Client: The target is a phage repressor protein from Microbacteriaceae, possibly just one domain of it: MTTYQPRLADTLSRMETRSARFNAAVGKQLRAEIAAGGSNITDMARMIGIARSALDNYVTGKRAIPIPIAYKVCESLGIDPHVVVARAEERFATETRHTAAR
The starting minibinder is: SELEEAIINTERLIRWTVYNIEATEARIAALEAEGGSEENLAMIEELEGLIETAEEIYDALMNILEELVEELEAQ

The predicted pose of the binder on its target:
């Protein structure tokens, strides 16, 4: 329980981790889905009831989007969350393969 | 099969939910380390509520997964 959390926190704070990169990939994928659905960040933030700057931080990958907020975005777009996450996994796997191949 | 695909999709959401709750908890810890400004305390309360909702989603996904596995085993 406790022995791995301090070392994990150091790792996360000092290098881009797989977990942090995956959360960022989900946010970036949501931005793509918002655009594909004919909306934009300003309108989406208003529809789901959060600050535009908060949503911008989430969909640019600066901050992990909280689960309930991501679900509200998906609901607004009429897309299942698992579809978004699957597409984000494809983005993440492509980056991992290119990094490993270098 | 459609049932096996649904299981994979549910497991994907569960994994993401766990990673995301961990990230939100880390953000709360960072805000706590900054001190008890009114803004930080309000943000912490909001994030704690979002985690509570995420935990409910996690529980629902776990129940869905259990039902799917039972259905698969019944075939």
């Amino acid at each position: 329980m406790t022995t791995y959390q301090p070392r994990l926190a150091d790792t996360l704070s000092r290098m881009e981790t797989r977990s942090a990169r995956f959360n960022a990939a989900v946010g970036k994928q949501l931005r793509a889905e918002i655009a594909a659905g004919g909306s934009n960040i300003t309108d989406m933030a208003r529809m789901i009831g959060i600050a535009r700057s908060a949503l911008d931080n989430y969909v640019t990958g600066k901050r992990a989007i909280p689960i309930p907020i991501a679900y509200k975005v998906c609901e607004s777009l009429g897309i299942d969350p698992h579809v978004v996450v699957a597409r984000a996994e494809e983005r993440f796997a492509t980056e991992t393969r290119h990094t490993a191949a270098r | 099969s459609e049932l096996e695909e649904a299981i994979i999709n549910t497991e994907r959401l569960i994994r993401w939910t766990v990673y995301n709750i961990e990230a939100t908890e880390a953000r709360i810890a960072a805000l706590e380390a900054e001190g008890g400004s009114e803004e930080n305390l309000a943000m912490i309360e909001e994030l704690e509520g979002l985690i509570e909702t995420a935990e409910e989603i996690y529980d629902a996904l776990m129940n869905i997964l259990e039902e799917l596995v039972e259905e698969l085993e019944a075939q």
Where do they meet?

Consultant: The binder's first helix lies across a largely hydrophobic target patch formed by F22, V26, I67, A70 and V85, with H82 and E89 to one side. Its second helix covers the target's P66 to Y71, and the target's R63 sits in a nearby loop. Every structure and binding outcome here is a computed prediction, not a measurement.

Client: Each trial makes swaps in the baseline, the best binder so far. Is the N20M plus L50A variant predicted to strengthen or weaken binding?

Consultant: To weaken it greatly. Binder N20 hydrogen-bonds to the target backbone at I65 and I67, while binder L50 rests against target P66, P68 and I69. Methionine cannot replace those bonds and alanine offers less surface. The variant has no reliable pose, so either loss could be responsible.

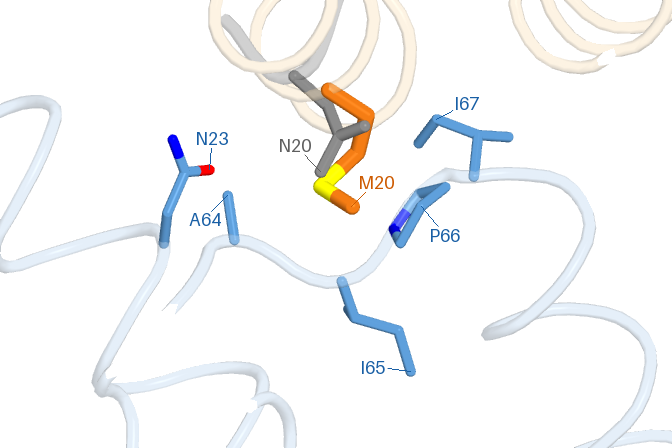
N20M overlaid on the earlier pose near target I65 and I67, with the old side chain gray, the new one orange and target residues blue. The close-ups each come from a single predicted structure, whose polar contacts are dashed; the discussion ignores those that don't recur across predictions.

Client: Would Y19L tighten or loosen the grip?

Consultant: Tighten it considerably, the prediction says, so this becomes the baseline. The tyrosine only grazes target S19, F22 and N23. Leucine settles against F22 and makes a backbone hydrogen bond to N23, and binder W16 and N20 also gain hydrogen bonds to N23. The smaller side chain probably lets the helix seat better.

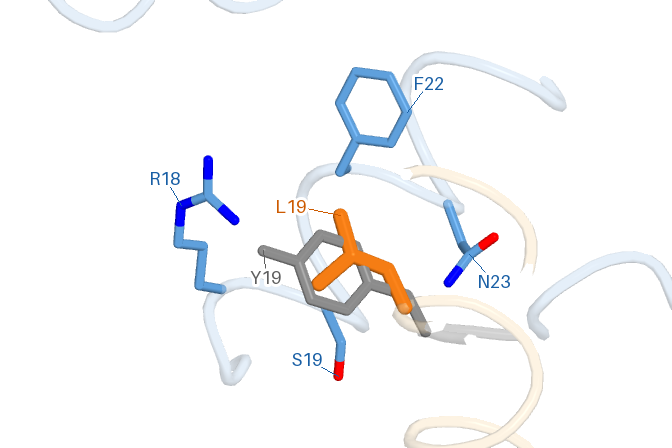
Y19L beside target S19, F22 and N23.

Client: Is the binder improved by R12I with R27E?

Consultant: It appears not; predicted binding worsens sharply. Binder R12 lies along target V85, A86 and E89, forming a salt bridge with E89, whereas isoleucine keeps only V85. Binder L19 also loses its hydrogen bond. E27 turns a like-charge encounter with target R63 into a salt bridge, so R12I is the likelier culprit.

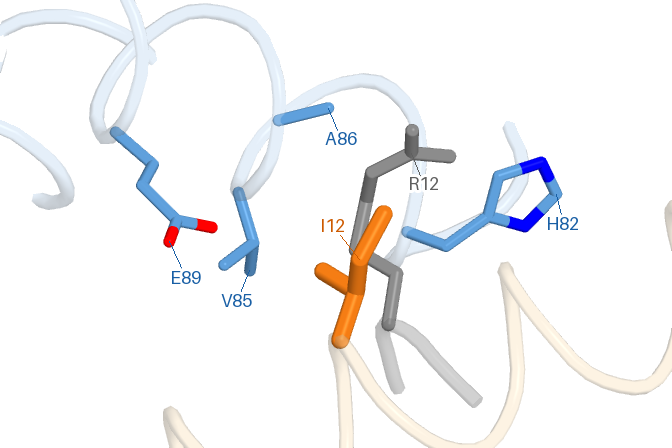
R12I beside target V85, A86 and E89.

Client: Is binding preserved with L13Y and L50Y?

Consultant: No, it's predicted to fall steeply, and no dependable pose emerges. Binder L13 fits against target P81 and H82, and L50 against target P66 and P68. Tyrosine may be too bulky for one or both spots.

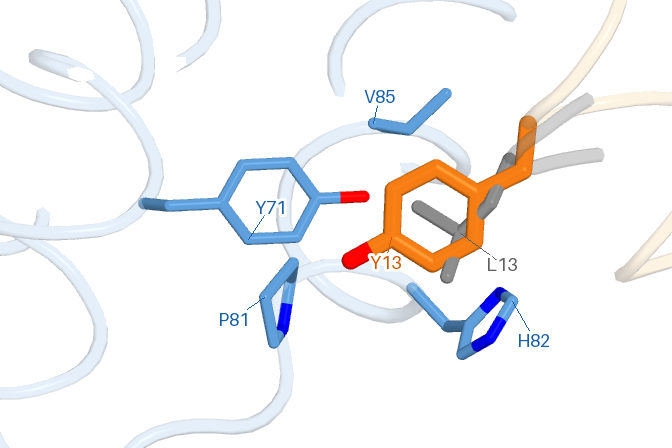
L13Y near target P81 and H82.

Client: Do L19I and R27E together strengthen or weaken binding?

Consultant: Neither; predicted binding stays about the same, and the baseline stands. Isoleucine keeps contact with target F22 and adds S19, but lacks leucine's backbone hydrogen bond to N23. E27 again pairs with target R63. The two effects may be small, or they may cancel.

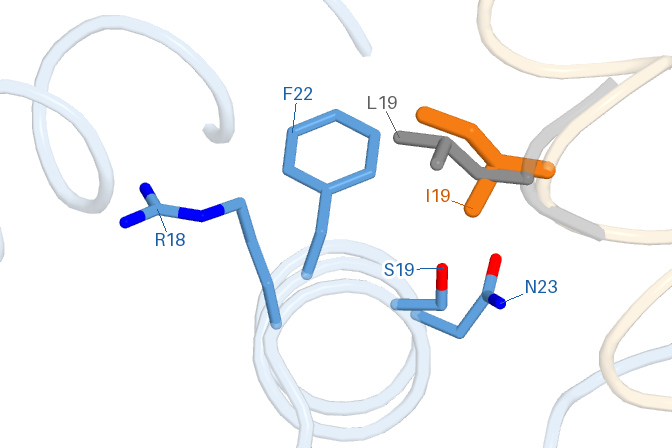
L19I beside target S19, F22 and N23.

Client: Would R27G with A54L tighten or loosen the hold?

Consultant: Loosen it substantially, by prediction, leaving no trustworthy pose. Binder A54 sits against target I67, where leucine may not fit. Glycine at 27 removes the contact with target R63 and could destabilize the first helix. Both explanations remain open.

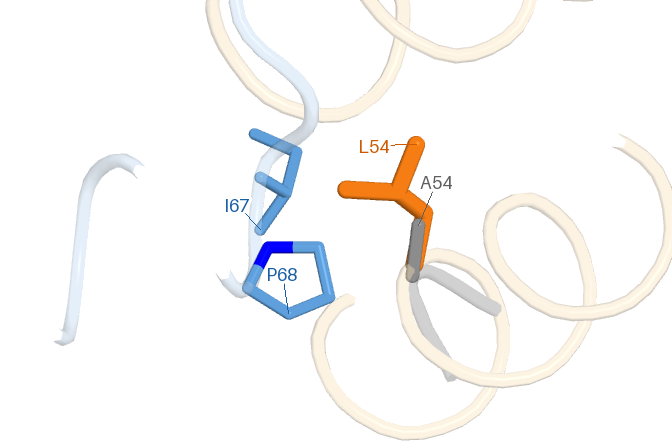
A54L overlaid on the earlier pose near target I67 and P68.

Client: Do A54P and I57L improve the binder?

Consultant: It appears not; modelled binding is much worse. Proline still touches target I67, but residue 57 shifts from I67 to target Y71, which binder W16 now also reaches. Binder N20 loses its bond to the I67 backbone, and binder R27 and L50 lose packing on target R63 and P68. Proline may distort the second helix, though the swaps aren't separated.

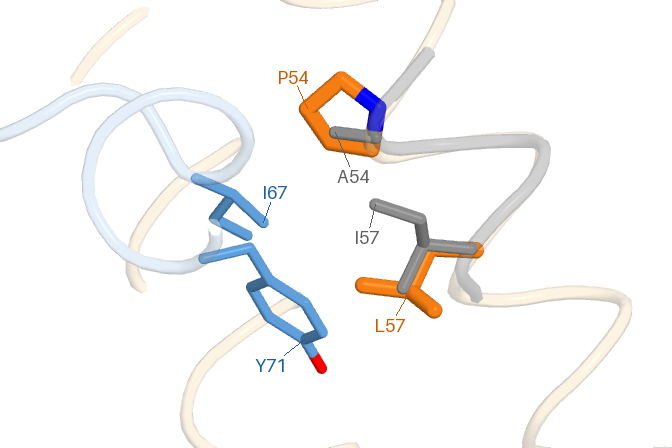
A54P and I57L beside target I67 and Y71.

Client: Does binding survive W16R with L19N?

Consultant: No, a large drop is predicted, with no convincing pose. Binder W16 spans target F22, V26, I67, A70 and V85 and hydrogen-bonds to N23, while L19 covers F22. Putting charged and polar groups on that greasy surface plausibly undoes the center of the interface.

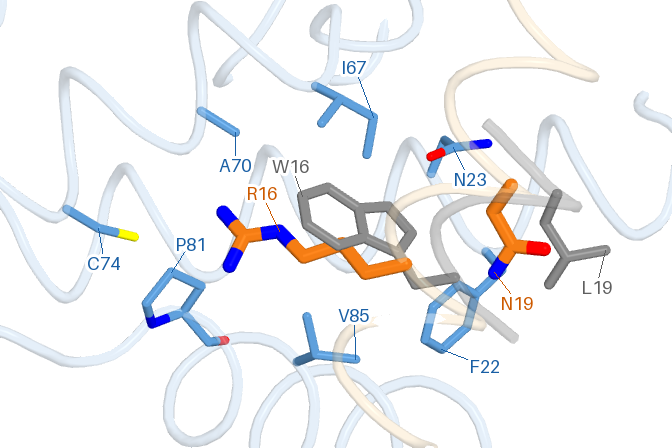
W16R and L19N overlaid on the earlier pose near target F22, N23, I67 and V85.

Client: Are R12Q and N20Q predicted to strengthen or weaken binding?

Consultant: To weaken it severely, and the pose is uncertain. Glutamine at 12 lacks the charge for a salt bridge with target E89. At 20 it keeps the amide but adds a carbon, which could misalign the hydrogen bonds to target N23 and the I65 and I67 backbone.

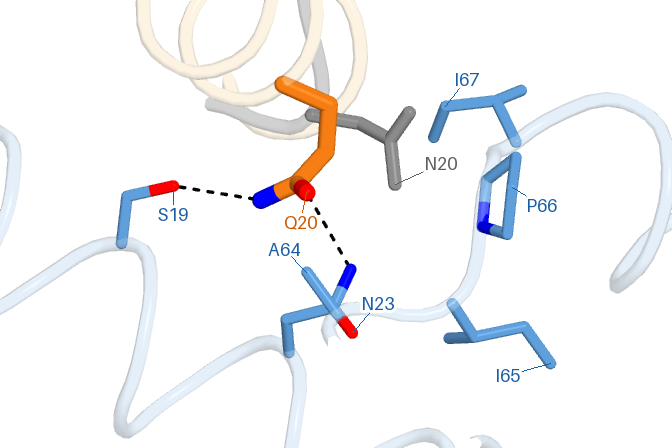
N20Q near target N23, I65 and I67.

Client: Would R27E with A30E tighten or loosen the grip?

Consultant: Tighten it markedly in the prediction, making this the baseline. E27 bridges to target R63, while residue 30 has no steady contact before or after. Binder W16 gains target Y71 and binder A23 gains target S19, but N20's bond to target I67, L50's contact with P68 and A54's packing on I67 go. The same bridge brought no net gain alongside L19I, so these contacts don't fully explain the result.

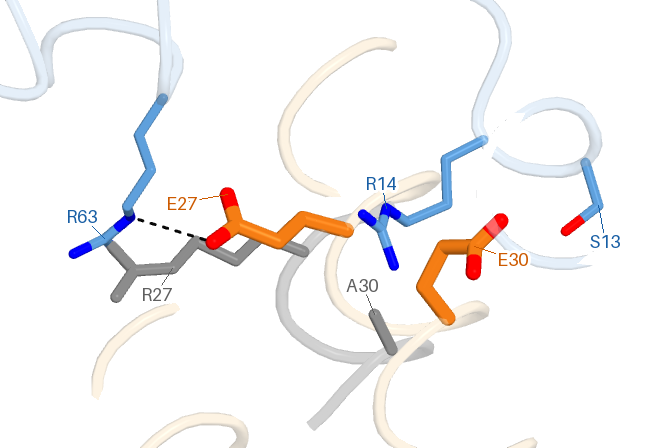
R27E and A30E with target S13, R14 and R63.

Client: Is the binder improved by L19I with N20R?

Consultant: It appears not; predicted binding declines heavily. Arginine retains the bond to the target's I65 backbone and reaches A64, but loses the hydrogen bond to N23. I19 comes away from target F22 and merely brushes S19. Despite new contacts with target H82, I67 and Y71, binder R15 loses its bridge to E89. Since L19I was tolerated in an earlier pair, the long arginine is the stronger suspect.

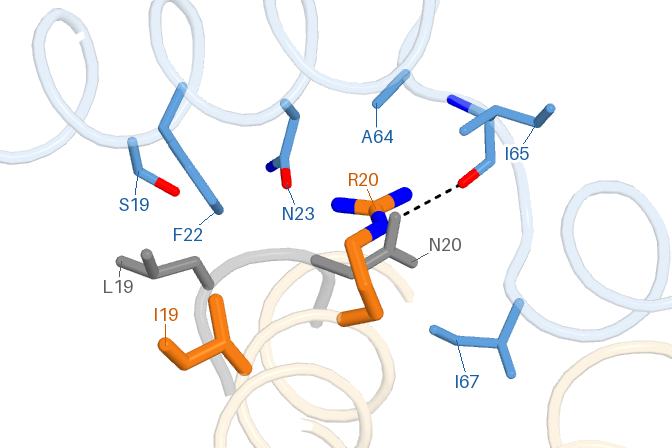
N20R and L19I beside target S19, F22, N23 and I65.

Client: Is binding preserved with E27R and L50I?

Consultant: Yes, essentially preserved in the prediction, so the baseline stays. Isoleucine touches target P66 just as leucine does. R27 trades the salt bridge for a like charge near target R63, and binder T17 loses target I67. That bridge therefore seems dispensable.

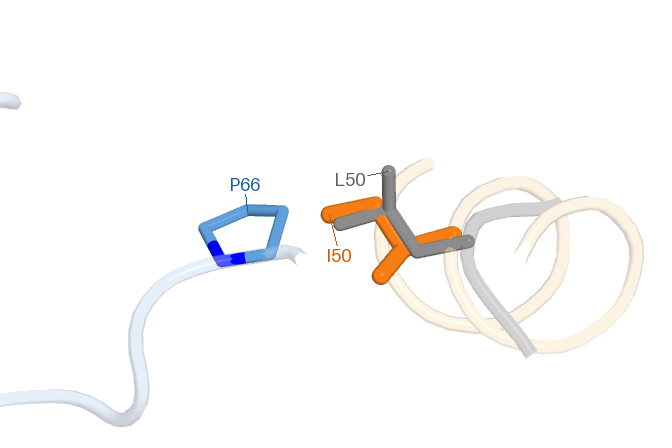
L50I beside target P66.

Client: Does A23G strengthen or weaken binding?

Consultant: It's predicted to weaken it greatly. Binder A23 presses its methyl group against target S19, whereas glycine only skims target N23. Binder A54 regains target I67, but that doesn't compensate. This lone swap probably costs both a snug contact and some helix stability.

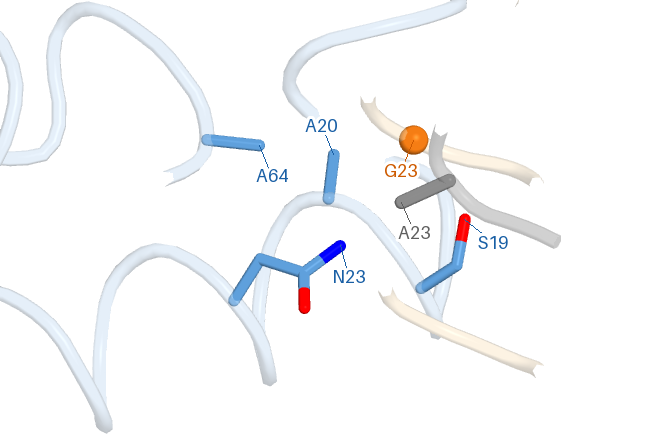
A23G near target S19 and N23.

Client: Would W16V with L19S tighten or loosen the hold?

Consultant: Loosen it a great deal, as modelled. Valine keeps target F22, I67 and V85, but gives up V26, A70, Y71 and the hydrogen bond to N23. Serine loses F22, and binder N20 and A23 lose packing too, although L50 regains target P68. These small side chains seem to leave the patch underfilled.

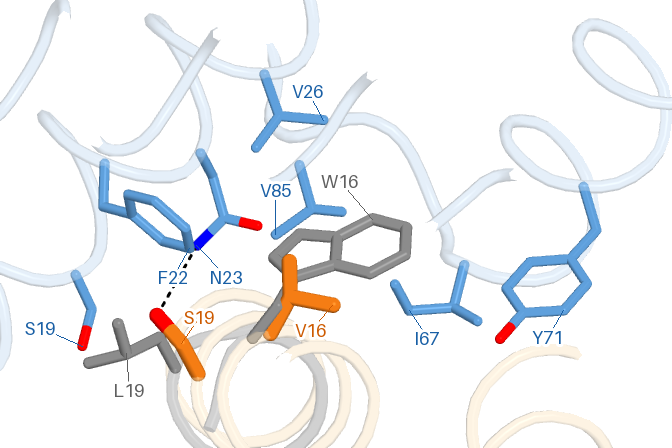
W16V and L19S beside target F22, N23, V26, I67 and V85.

Client: Do E30T and A54K improve the binder?

Consultant: It appears not; predicted binding is far poorer, without a credible pose. Binder A54 lies just beside target I67, an awkward place for a long, charged lysine. E30 has no steady contact, but it arrived with a large gain, so losing it may also matter.

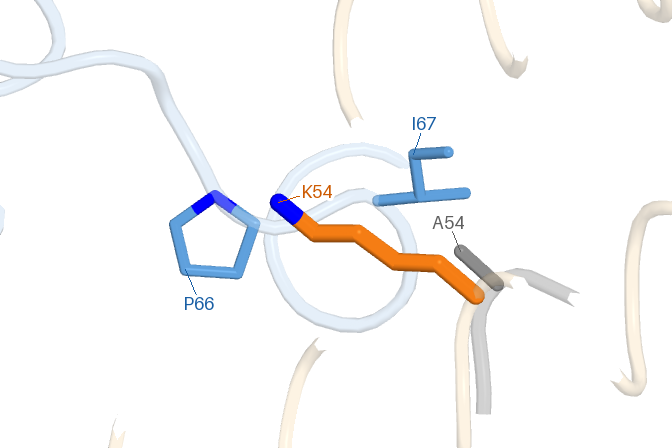
A54K near target P66 and I67.

Client: Is binding preserved with E27R and L50E?

Consultant: Preserved and improved, by prediction, and this becomes the baseline. E50 keeps leucine's contact with target P66 and adds a salt bridge to R63, which binder E46 now also engages. R27 gives up the old bridge and has no steady contact. E27R with L50I changed little, which points to the glutamate, apparently suited to a spot where it can both pack and pair charges.

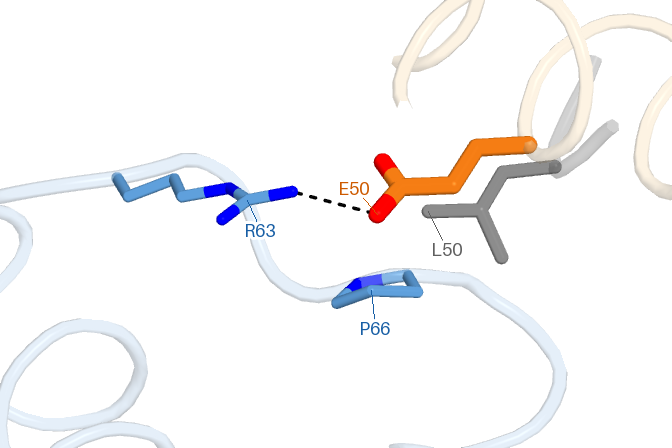
L50E beside target R63 and P66.

Client: Are N20L and M43E predicted to strengthen or weaken binding?

Consultant: To weaken it. Leucine lies against target N23, P66 and I67, but cannot make asparagine's hydrogen bonds to N23 and the I65 backbone. Binder M43 scarcely touches target R63, and E43 finds no steady partner. The missing hydrogen bonds are the likelier cause.

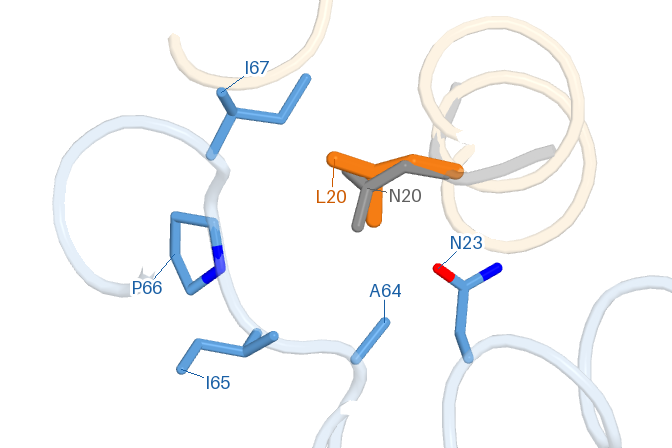
N20L beside target N23, I65, P66 and I67.

Client: Which design comes out best overall?

Consultant: The one carrying Y19L, A30E and L50E, with position 27 back to arginine. It has a confidently modelled interface and is predicted to bind far better than the start.
Its sequence is: SELEEAIINTERLIRWTVLNIEATEARIAELEAEGGSEENLAMIEELEGEIETAEEIYDALMNILEELVEELEAQ

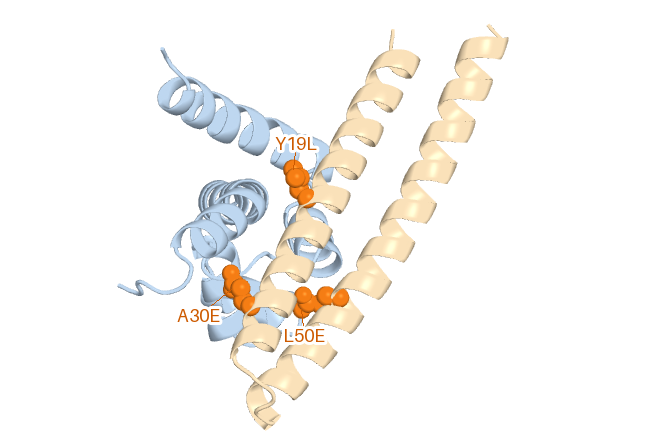
The final complex, with the target pale blue, the binder pale orange and side chains that differ from the start as orange spheres.

Client: What does this target want from a binder?

Consultant: The predictions favor a large aromatic at binder position 16, where tryptophan covers the target's hydrophobic patch. Beside it they favor leucine at 19 against target F22, asparagine at 20 bonding to target N23 and the I65 backbone, and alanine at 23 against target S19. Binder L13 rests on target P81 and H82, while T17, T53 and I57 cover target I67 and P68.

Around the edges, they favor complementary charges: binder R12 and R15 for target E89, and binder E46 and E50 for target R63. Glutamate at 30 accompanies a gain for unclear reasons, while position 27 appears to accept either charge.

They disfavor tyrosine at 19 and glycine at 23. On evidence from paired swaps only, they also argue against replacing R12, W16 or N20, putting tyrosines at 13 and 50, or placing a long side chain or proline at 54.